# Tuning a minibinder against a c-type cytochrome from Anaeromyxobacter

Target cytochrome sequence: MKRLALALALLATAAVARADEAPALFSQKCAVCHGKDGKGTPAGQKMGAKDLTALKLSHEDLVKDISNGQGKMPAFKGKLTDAQIESLAKYVKGGLK

Starting binder sequence: WRFEYRRFRERLERIRRLSGEEKRRALDELLEEMGRFHMRFAMEDVSPEEAEMMLRMMEELDRELREVMREIANQ

Predicted structure:
């Protein structure tokens, strides 16, 4: 009978949960229409959601669209802080990474 | 919202039995209603946990929606 002794020193991984608000916020507020992958859900595409991974807007234009709305997309100014909107725009511009 | 997704699923099942232009039109109407519902939900102050649950239910229904969309593309 083999006896396996687990002699690995457990590294105390500090649970440094960096609150990366942009991915979580995107999931909570945007993914219902844009999908977690940014490709657009069936309902979102019907409402005019474009493929975010192929988008060619500047960061400033993304901030404007998120803040003020675009077409049927609602305006998030007043619902999200300016910092949250900036973080979302950066997240989208960076390819939803 | 759970009731909304149950009703959406039931409508999709009825749509699956349709054919031709009637099926395409009915699916378009369902998708528009779902889109308006999702936009309203995004603007409400709901807990992160509630938003996560709704997103999971949406993803389950989206798989079925895509099946119907493929059926239409093949007719």
């Amino acid at each position: 009978m083999k006896r396996l002794a687990l002699a690995l020193a457990l590294l105390a991984t500090a649970a440094v949960a960096r609150a990366d608000e942009a991915p979580a916020l995107f999931s909570q507020k945007c993914a219902v229409c844009h999908g977690k992958d940014g490709k657009g859900t069936p309902a979102g595409q019907k409402m005019g959601a474009k493929d975010l991974t192929a988008l060619k807007l500047s960061h400033e234009d993304l901030v404007k669209d998120i803040s003020n709305g675009q077409g049927k997309m609602p305006a998030f100014k007043g619902k999200l802080t300016d910092a949250q909107i900036e973080s979302l725009a950066k997240y989208v511009k960076g390819g939803l990474k | 919202w759970r009731f909304e997704y149950r009703r959406f699923r039931e409508r999709l099942e009825r749509i699956r039995r349709l054919s031709g232009e009637e099926k395409r039109r009915a699916l378009d109407e369902l998708l528009e209603e779902m889109g308006r519902f999702h936009m309203r939900f995004a603007m409400e102050d709901v807990s992160p946990e509630e938003a996560e649950m709704m997103l999971r239910m949406m993803e389950e229904l989206d798989r079925e929606l895509r099946e119907v969309m493929r059926e239409i593309a093949n007719q």

All structures and binding effects described here are predicted by computation, not measured.

## Step 1

Q: What does lysine in place of Met39, in the binder's second helix, do?

A: Predicted affinity is essentially unchanged, so the starting design remains the current lead. Methionine rests against the target's Met47, Lys72 and Pro74. Lysine keeps Pro74 and hydrogen-bonds to the Lys72 backbone but loses Met47, perhaps an even trade of nonpolar for polar contact.

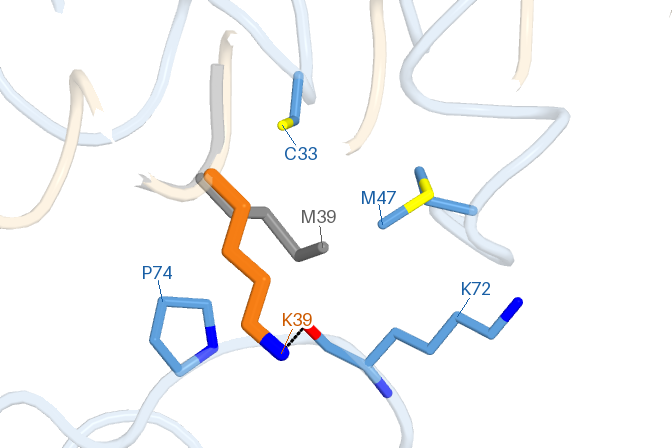
Lysine in place of Met39 near the target's Met47, Lys72 and Pro74, with the old side chain gray, the new one orange and target residues blue. Only one of the repeated predictions is pictured each time, with dashes for its possible hydrogen bonds; the text counts only contacts that most of the models share.

## Step 2

Q: How does the binder fare with tryptophan in place of Arg36 and isoleucine in place of Met39?

A: The pair is expected to enhance affinity and becomes the current lead. Arginine only grazes the target's Met47, whereas tryptophan lies against both Met47 and Lys72. Isoleucine keeps methionine's partners. A broad ring plausibly suits the target's methionine and the hydrocarbon stem of its lysine, though neither mutation is tested alone.

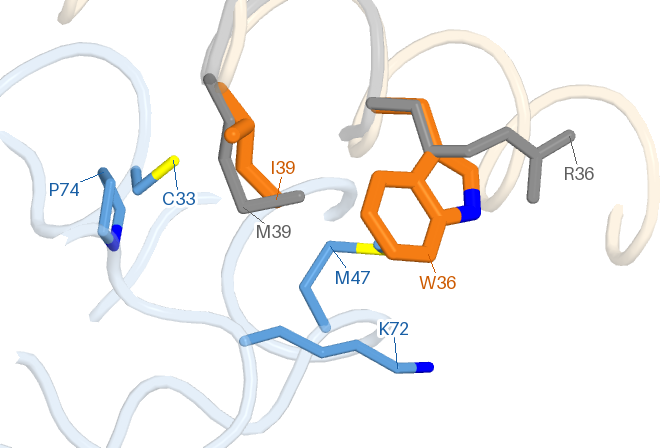
Tryptophan in place of Arg36 and isoleucine in place of Met39, beside the target's Met47, Lys72 and Pro74.

## Step 3

Q: What follows from valine in place of Leu31, leucine in place of Met34, alanine in place of Ile39 and tryptophan in place of Glu44?

A: A large predicted loss follows, and the current lead stays. Valine no longer reaches the target's Pro42, while alanine gives up Met47 and Lys72 and only brushes Pro74. Leucine settles against the target's Ala43, and tryptophan retains a backbone hydrogen bond to Lys29. Shrinking two nonpolar interface residues is a likely cause.

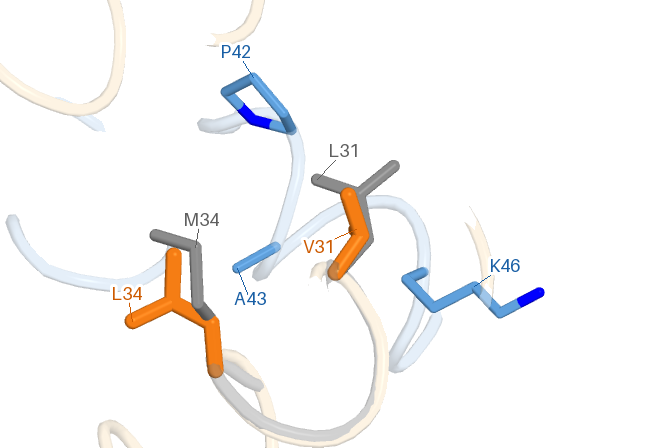
Valine in place of Leu31 and leucine in place of Met34, near the target's Pro42, Ala43 and Lys46.

## Step 4

Q: What about phenylalanine in place of Gly35 with tyrosine in place of Ile39?

A: The prediction is about level, and neither mutation is kept. Phenylalanine reaches the target's Cys33, Met47 and Lys72, but tyrosine holds only Pro74, and the binder's Trp36 loses Met47. The new ring may simply take over surface that its neighbors already cover.

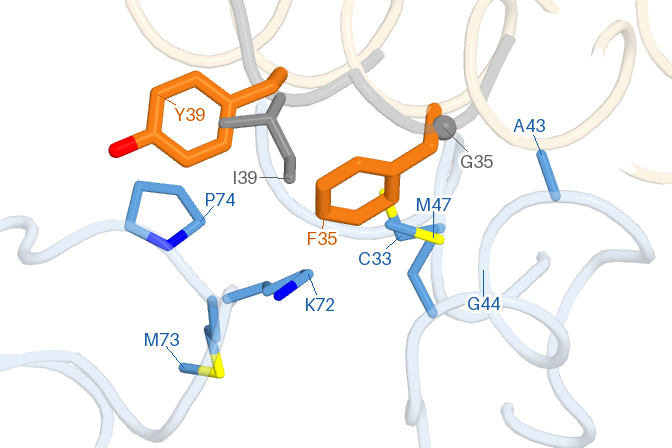
Phenylalanine in place of Gly35 and tyrosine in place of Ile39, with the target's Cys33, Met47, Lys72 and Pro74.

## Step 5

Q: How does glutamine in place of Leu31, in the second helix, compare?

A: It scores below the current lead in the prediction and is dropped. Leucine sits against the target's Pro42 and Lys46. Glutamine keeps Lys46 but exchanges the proline packing for a hydrogen bond to its backbone, and several binder contacts with the target's Val32 fade. The proline ring seems better served by a well-fitting nonpolar partner.

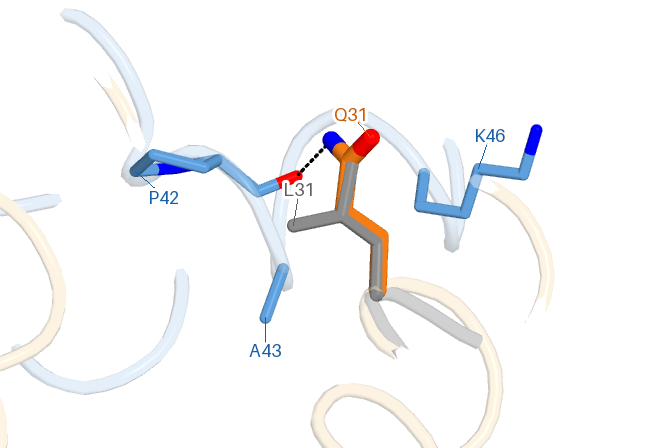
Glutamine in place of Leu31 beside the target's Pro42, Ala43 and Lys46.

## Step 6

Q: What is the effect of aspartate in place of Glu59, in the third helix?

A: No real change in affinity is predicted, so Glu59 stays. In the current lead it makes only glancing contact with the target's Lys36, and the shorter aspartate makes none that lasts. There is probably little here to lose.

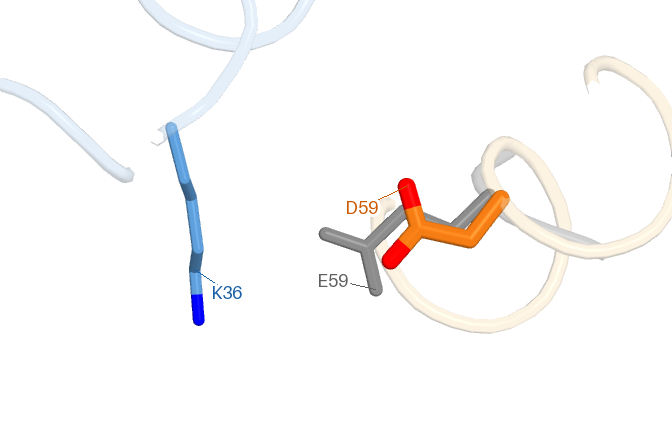
Aspartate in place of Glu59, shown with the target's Lys36.

## Step 7

Q: What happens with aspartate in place of Ile39, leucine in place of both Pro48 and Arg66, and phenylalanine in place of Met69?

A: This set is expected to reduce affinity sharply and is discarded. Aspartate merely skims the target's Met47, Lys72 and Pro74, where isoleucine sits snugly. Leu48 shifts from the target's Gln28 to Ala24, Leu66 loses Pro42, and Phe69 retains it. A short, charged group on a largely nonpolar patch is one plausible cost among several.

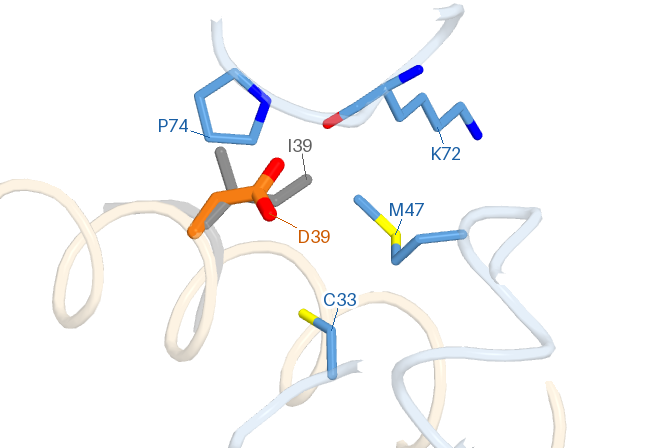
Aspartate in place of Ile39 near the target's Cys33, Met47, Lys72 and Pro74.

## Step 8

Q: How does aspartate in place of Met43, at the end of the second helix, fare?

A: It comes out ahead in the prediction and is carried forward as the current lead. Methionine leans on the target's Pro74, Phe76 and Lys79; aspartate instead forms a salt bridge with Lys79. Pairing opposite charges apparently outweighs the lost packing, although contacts also shift elsewhere, with the binder's Glu52 meeting the target's Gln28.

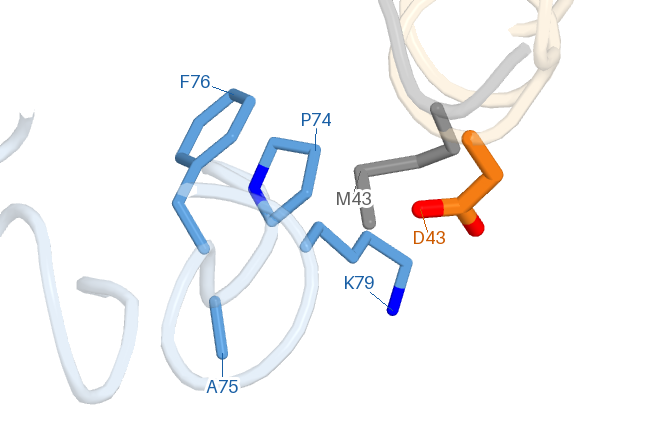
Aspartate in place of Met43 beside the target's Pro74, Phe76 and Lys79.

## Step 9

Q: What does leucine in place of His38, in the second helix, bring?

A: Modelled affinity holds steady, and histidine is retained. Both side chains nestle against the target's Val32 and Cys33, which suggests that covering this spot matters more than histidine's ability to hydrogen-bond.

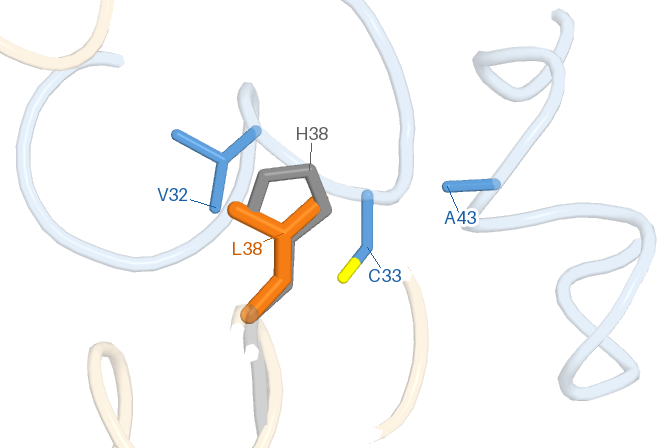
Leucine in place of His38 near the target's Val32, Cys33 and Ala43.

## Step 10

Q: What comes of serine in place of Asp43 and glutamate in place of Leu55?

A: The result is a predicted loss, leaving the current lead as it is. Serine cannot make the salt bridge to the target's Lys79. Glutamate forms a new one with the target's Lys36 but gives up leucine's hold on Ala31 and Val32. The new charge pair does not seem to repay both sacrifices.

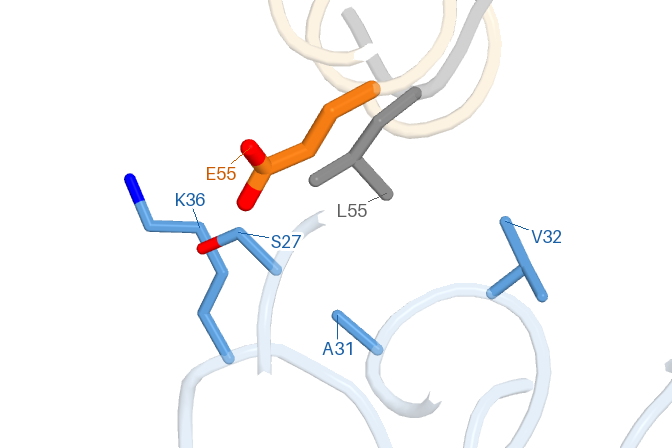
Glutamate in place of Leu55 with the target's Ser27, Ala31, Val32 and Lys36.

## Step 11

Q: How do arginine in place of Glu44 and phenylalanine in place of Arg66 work out?

A: They come out behind in the prediction and are not kept. Phenylalanine contacts the target's Thr41 and Pro42 but forfeits arginine's hydrogen bond to the Gly40 backbone. Arg44, in a binder loop, gains a backbone hydrogen bond to the target's Lys29, yet may bring like charges together. The contacts do not settle the cause.

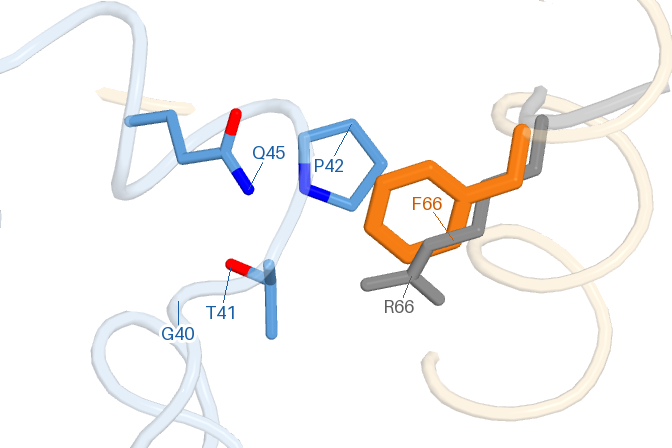
Phenylalanine in place of Arg66 beside the target's Gly40, Thr41 and Pro42.

## Step 12

Q: What about alanine in place of both Leu31 and Leu55, valine in place of Ala42 and phenylalanine in place of Glu52?

A: The design scores far below the current lead in the prediction and is set aside. Ala55 hardly reaches the target surface that leucine covers, from Ser27 to Lys36. Ala31 still meets the target's Pro42 and Lys46, with less bulk. Phe52 keeps the target's Gln28, and Val42 adds Pro74 and Lys79, but these probably cannot offset the missing leucines.

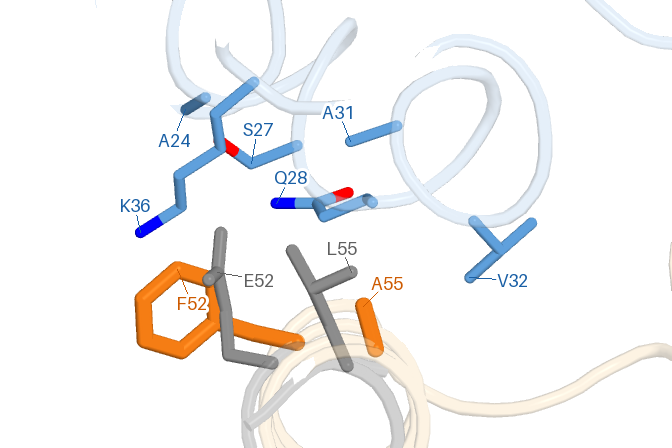
Alanine in place of Leu55 and phenylalanine in place of Glu52, near the target's Ser27, Gln28, Ala31 and Val32.

## Step 13

Q: What does phenylalanine in place of Leu31 do by itself?

A: It brings a large predicted loss, so leucine stays. The ring still touches the target's Pro42 and Lys46, but the binder's Leu55, Asp62 and Leu65 lose the target's Lys36, Thr41 and Pro42, respectively. The extra bulk may pry the third helix away. Together with step 5, this suggests that both shape and nonpolar character matter here.

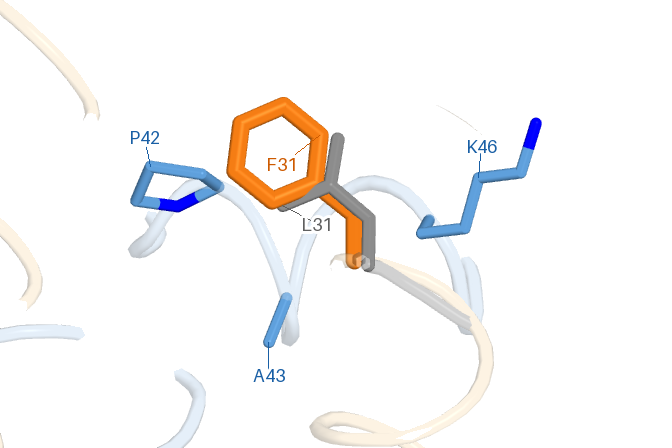
Phenylalanine in place of Leu31 with the target's Pro42, Ala43 and Lys46.

## Step 14

Q: What happens with arginine in place of Trp36 and valine in place of His38?

A: The pair is expected to reduce affinity and is dropped. Valine keeps the target's Val32 and Cys33 and adds Ala43, while arginine loses Lys72 and only brushes Met47. Since position 38 tolerates leucine, removing tryptophan is the likelier cause, though valine is never tested alone.

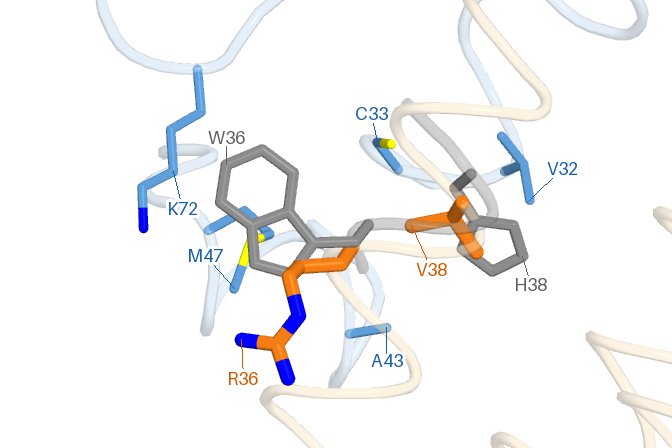
Valine in place of His38 and arginine in place of Trp36, near the target's Val32, Cys33, Met47 and Lys72.

## Step 15

Q: What follows from glutamine in place of Leu31, isoleucine in place of Trp36, glutamate in place of His38 and phenylalanine in place of Met69?

A: The design comes out far behind in the prediction, and the current lead stands. Glutamine, already unfavorable alone, again hydrogen-bonds to the target's Pro42 backbone. Isoleucine loses the target's Lys72 and scarcely meets Met47, glutamate loses Cys33, and phenylalanine leaves Pro42. Several weakened contacts probably add up.

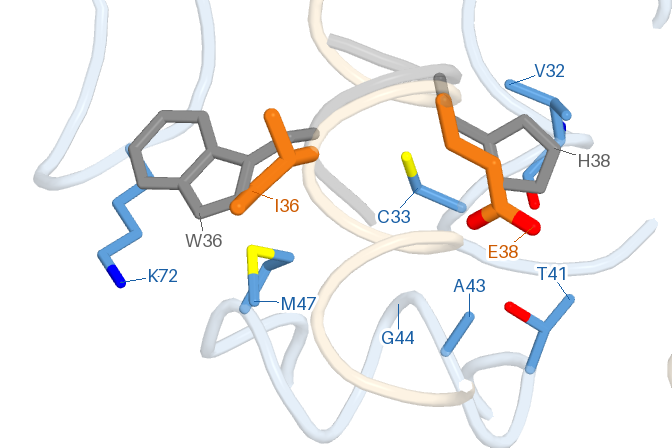
Glutamate in place of His38 and isoleucine in place of Trp36, beside the target's Val32, Cys33, Met47 and Lys72.

## Step 16

Q: How does the binder fare with lysine in place of Arg16, isoleucine in place of Val46, methionine in place of Arg66 and glutamine in place of Met69?

A: There is a predicted gain, and all four enter the current lead. Binder positions 16 and 46 have no lasting contact with the target before or after. Met66 keeps the target's Pro42 without arginine's hydrogen bond to Gly40, while Gln69 only grazes Pro42. The binder's Glu32 and Ala42 pick up the target's Met47 and Pro74, hinting at better seating, but the contacts offer no clear explanation.

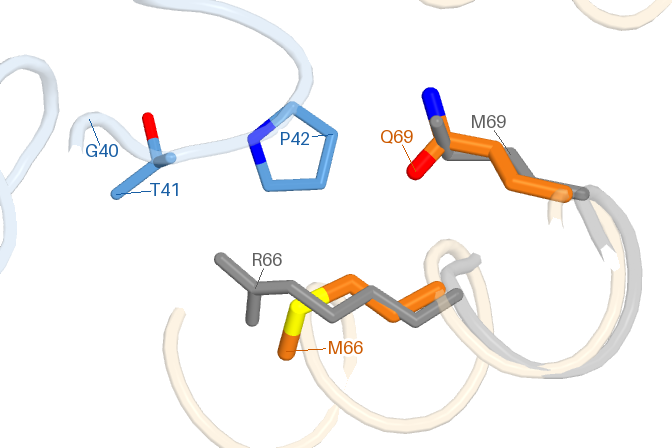
Methionine in place of Arg66 and glutamine in place of Met69, near the target's Gly40, Thr41 and Pro42.

## Step 17

Q: What about tyrosine in place of His38 with aspartate in place of Met54?

A: Predicted affinity falls steeply, and neither is kept. Tyrosine retains the target's Val32 and Cys33 and adds Ala43, while aspartate loses methionine's light touch on Val32. Contacts with the target's Gln28, Met47 and Pro74 disappear elsewhere. The larger ring may crowd the interface, or the new charge may unsettle the binder.

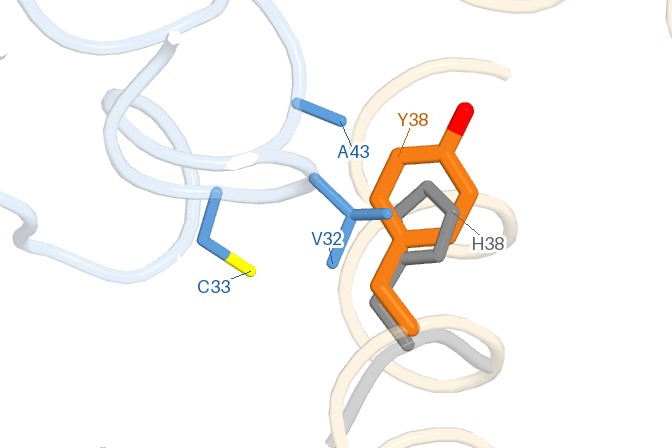
Tyrosine in place of His38 with the target's Val32, Cys33 and Ala43.

## Step 18

Q: What comes of lysine in place of Ile39 and alanine in place of Glu59?

A: They come out behind in the prediction and are discarded. Lysine keeps the target's Met47 and Lys72 and hydrogen-bonds to the Lys72 backbone, while alanine loses a faint contact with the target's Lys36. Lysine is neutral in step 1, but there it replaces methionine in a different design. Losing isoleucine's fit, or adding net positive charge near the target's lysines, could be responsible.

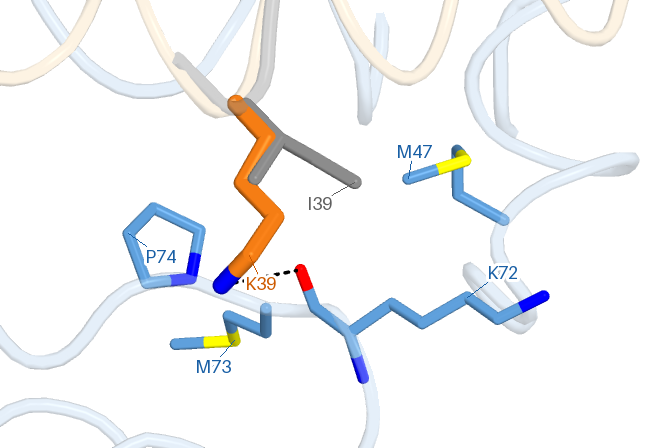
Lysine in place of Ile39 beside the target's Met47, Lys72 and Pro74.

## Step 19

Q: What is the effect of aspartate in place of Gln69, in the third helix?

A: It is expected to reduce affinity, so glutamine stays. The faint contact with the target's Pro42 vanishes, and the binder's Asp62 and Leu65 lose the target's Thr41 and Pro42. Aspartate is a poor helix former and may disturb this stretch of the binder.

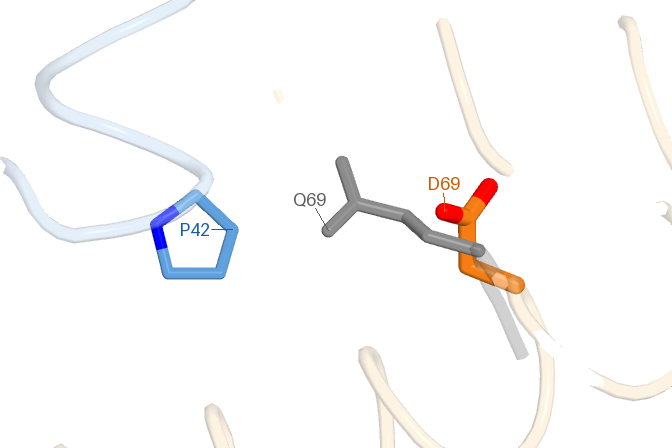
Aspartate in place of Gln69, shown with the target's Pro42.

## The resulting design

The best design overall comes from step 16 and also carries the mutations of steps 2 and 8. It scores far above the starting binder in the prediction, and its interface is modelled with confidence.

Final binder sequence: WRFEYRRFRERLERIKRLSGEEKRRALDELLEEMGWFHIRFADEDISPEEAEMMLRMMEELDRELMEVQREIANQ

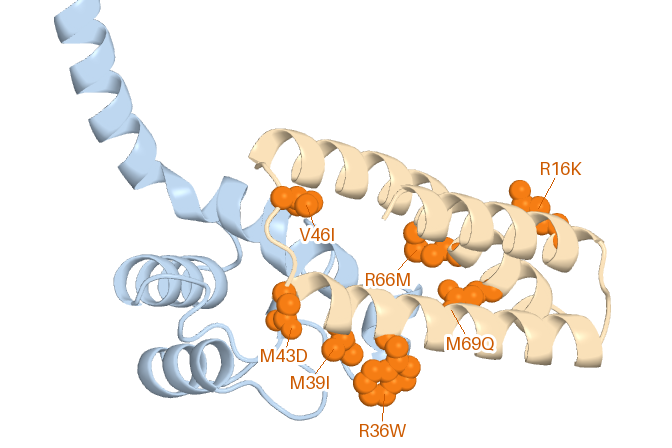
The whole final complex, with the target pale blue, the binder pale orange and side chains that differ from the start as orange spheres.

## What this target wants

The predictions favor nonpolar side chains of the right size along the binder's second helix: leucine at 31 against the target's Pro42 and Lys46, tryptophan at 36 and isoleucine at 39 over Met47 and Lys72, and histidine or leucine at 38 on Val32 and Cys33. At 43 they favor aspartate, paired with the target's Lys79.

On the third helix, the favored design keeps Leu55 over the target's Ala31 and Val32, and sets Asp62, Leu65 and Met66 around the target's Pro42.

Glutamine or phenylalanine at binder position 31 and aspartate at 69 are each predicted to weaken binding. Shrinking binder residues 31, 36, 39 or 55, or putting an acid at 39 or 55, also looks unfavorable, though that evidence comes only from combined mutations.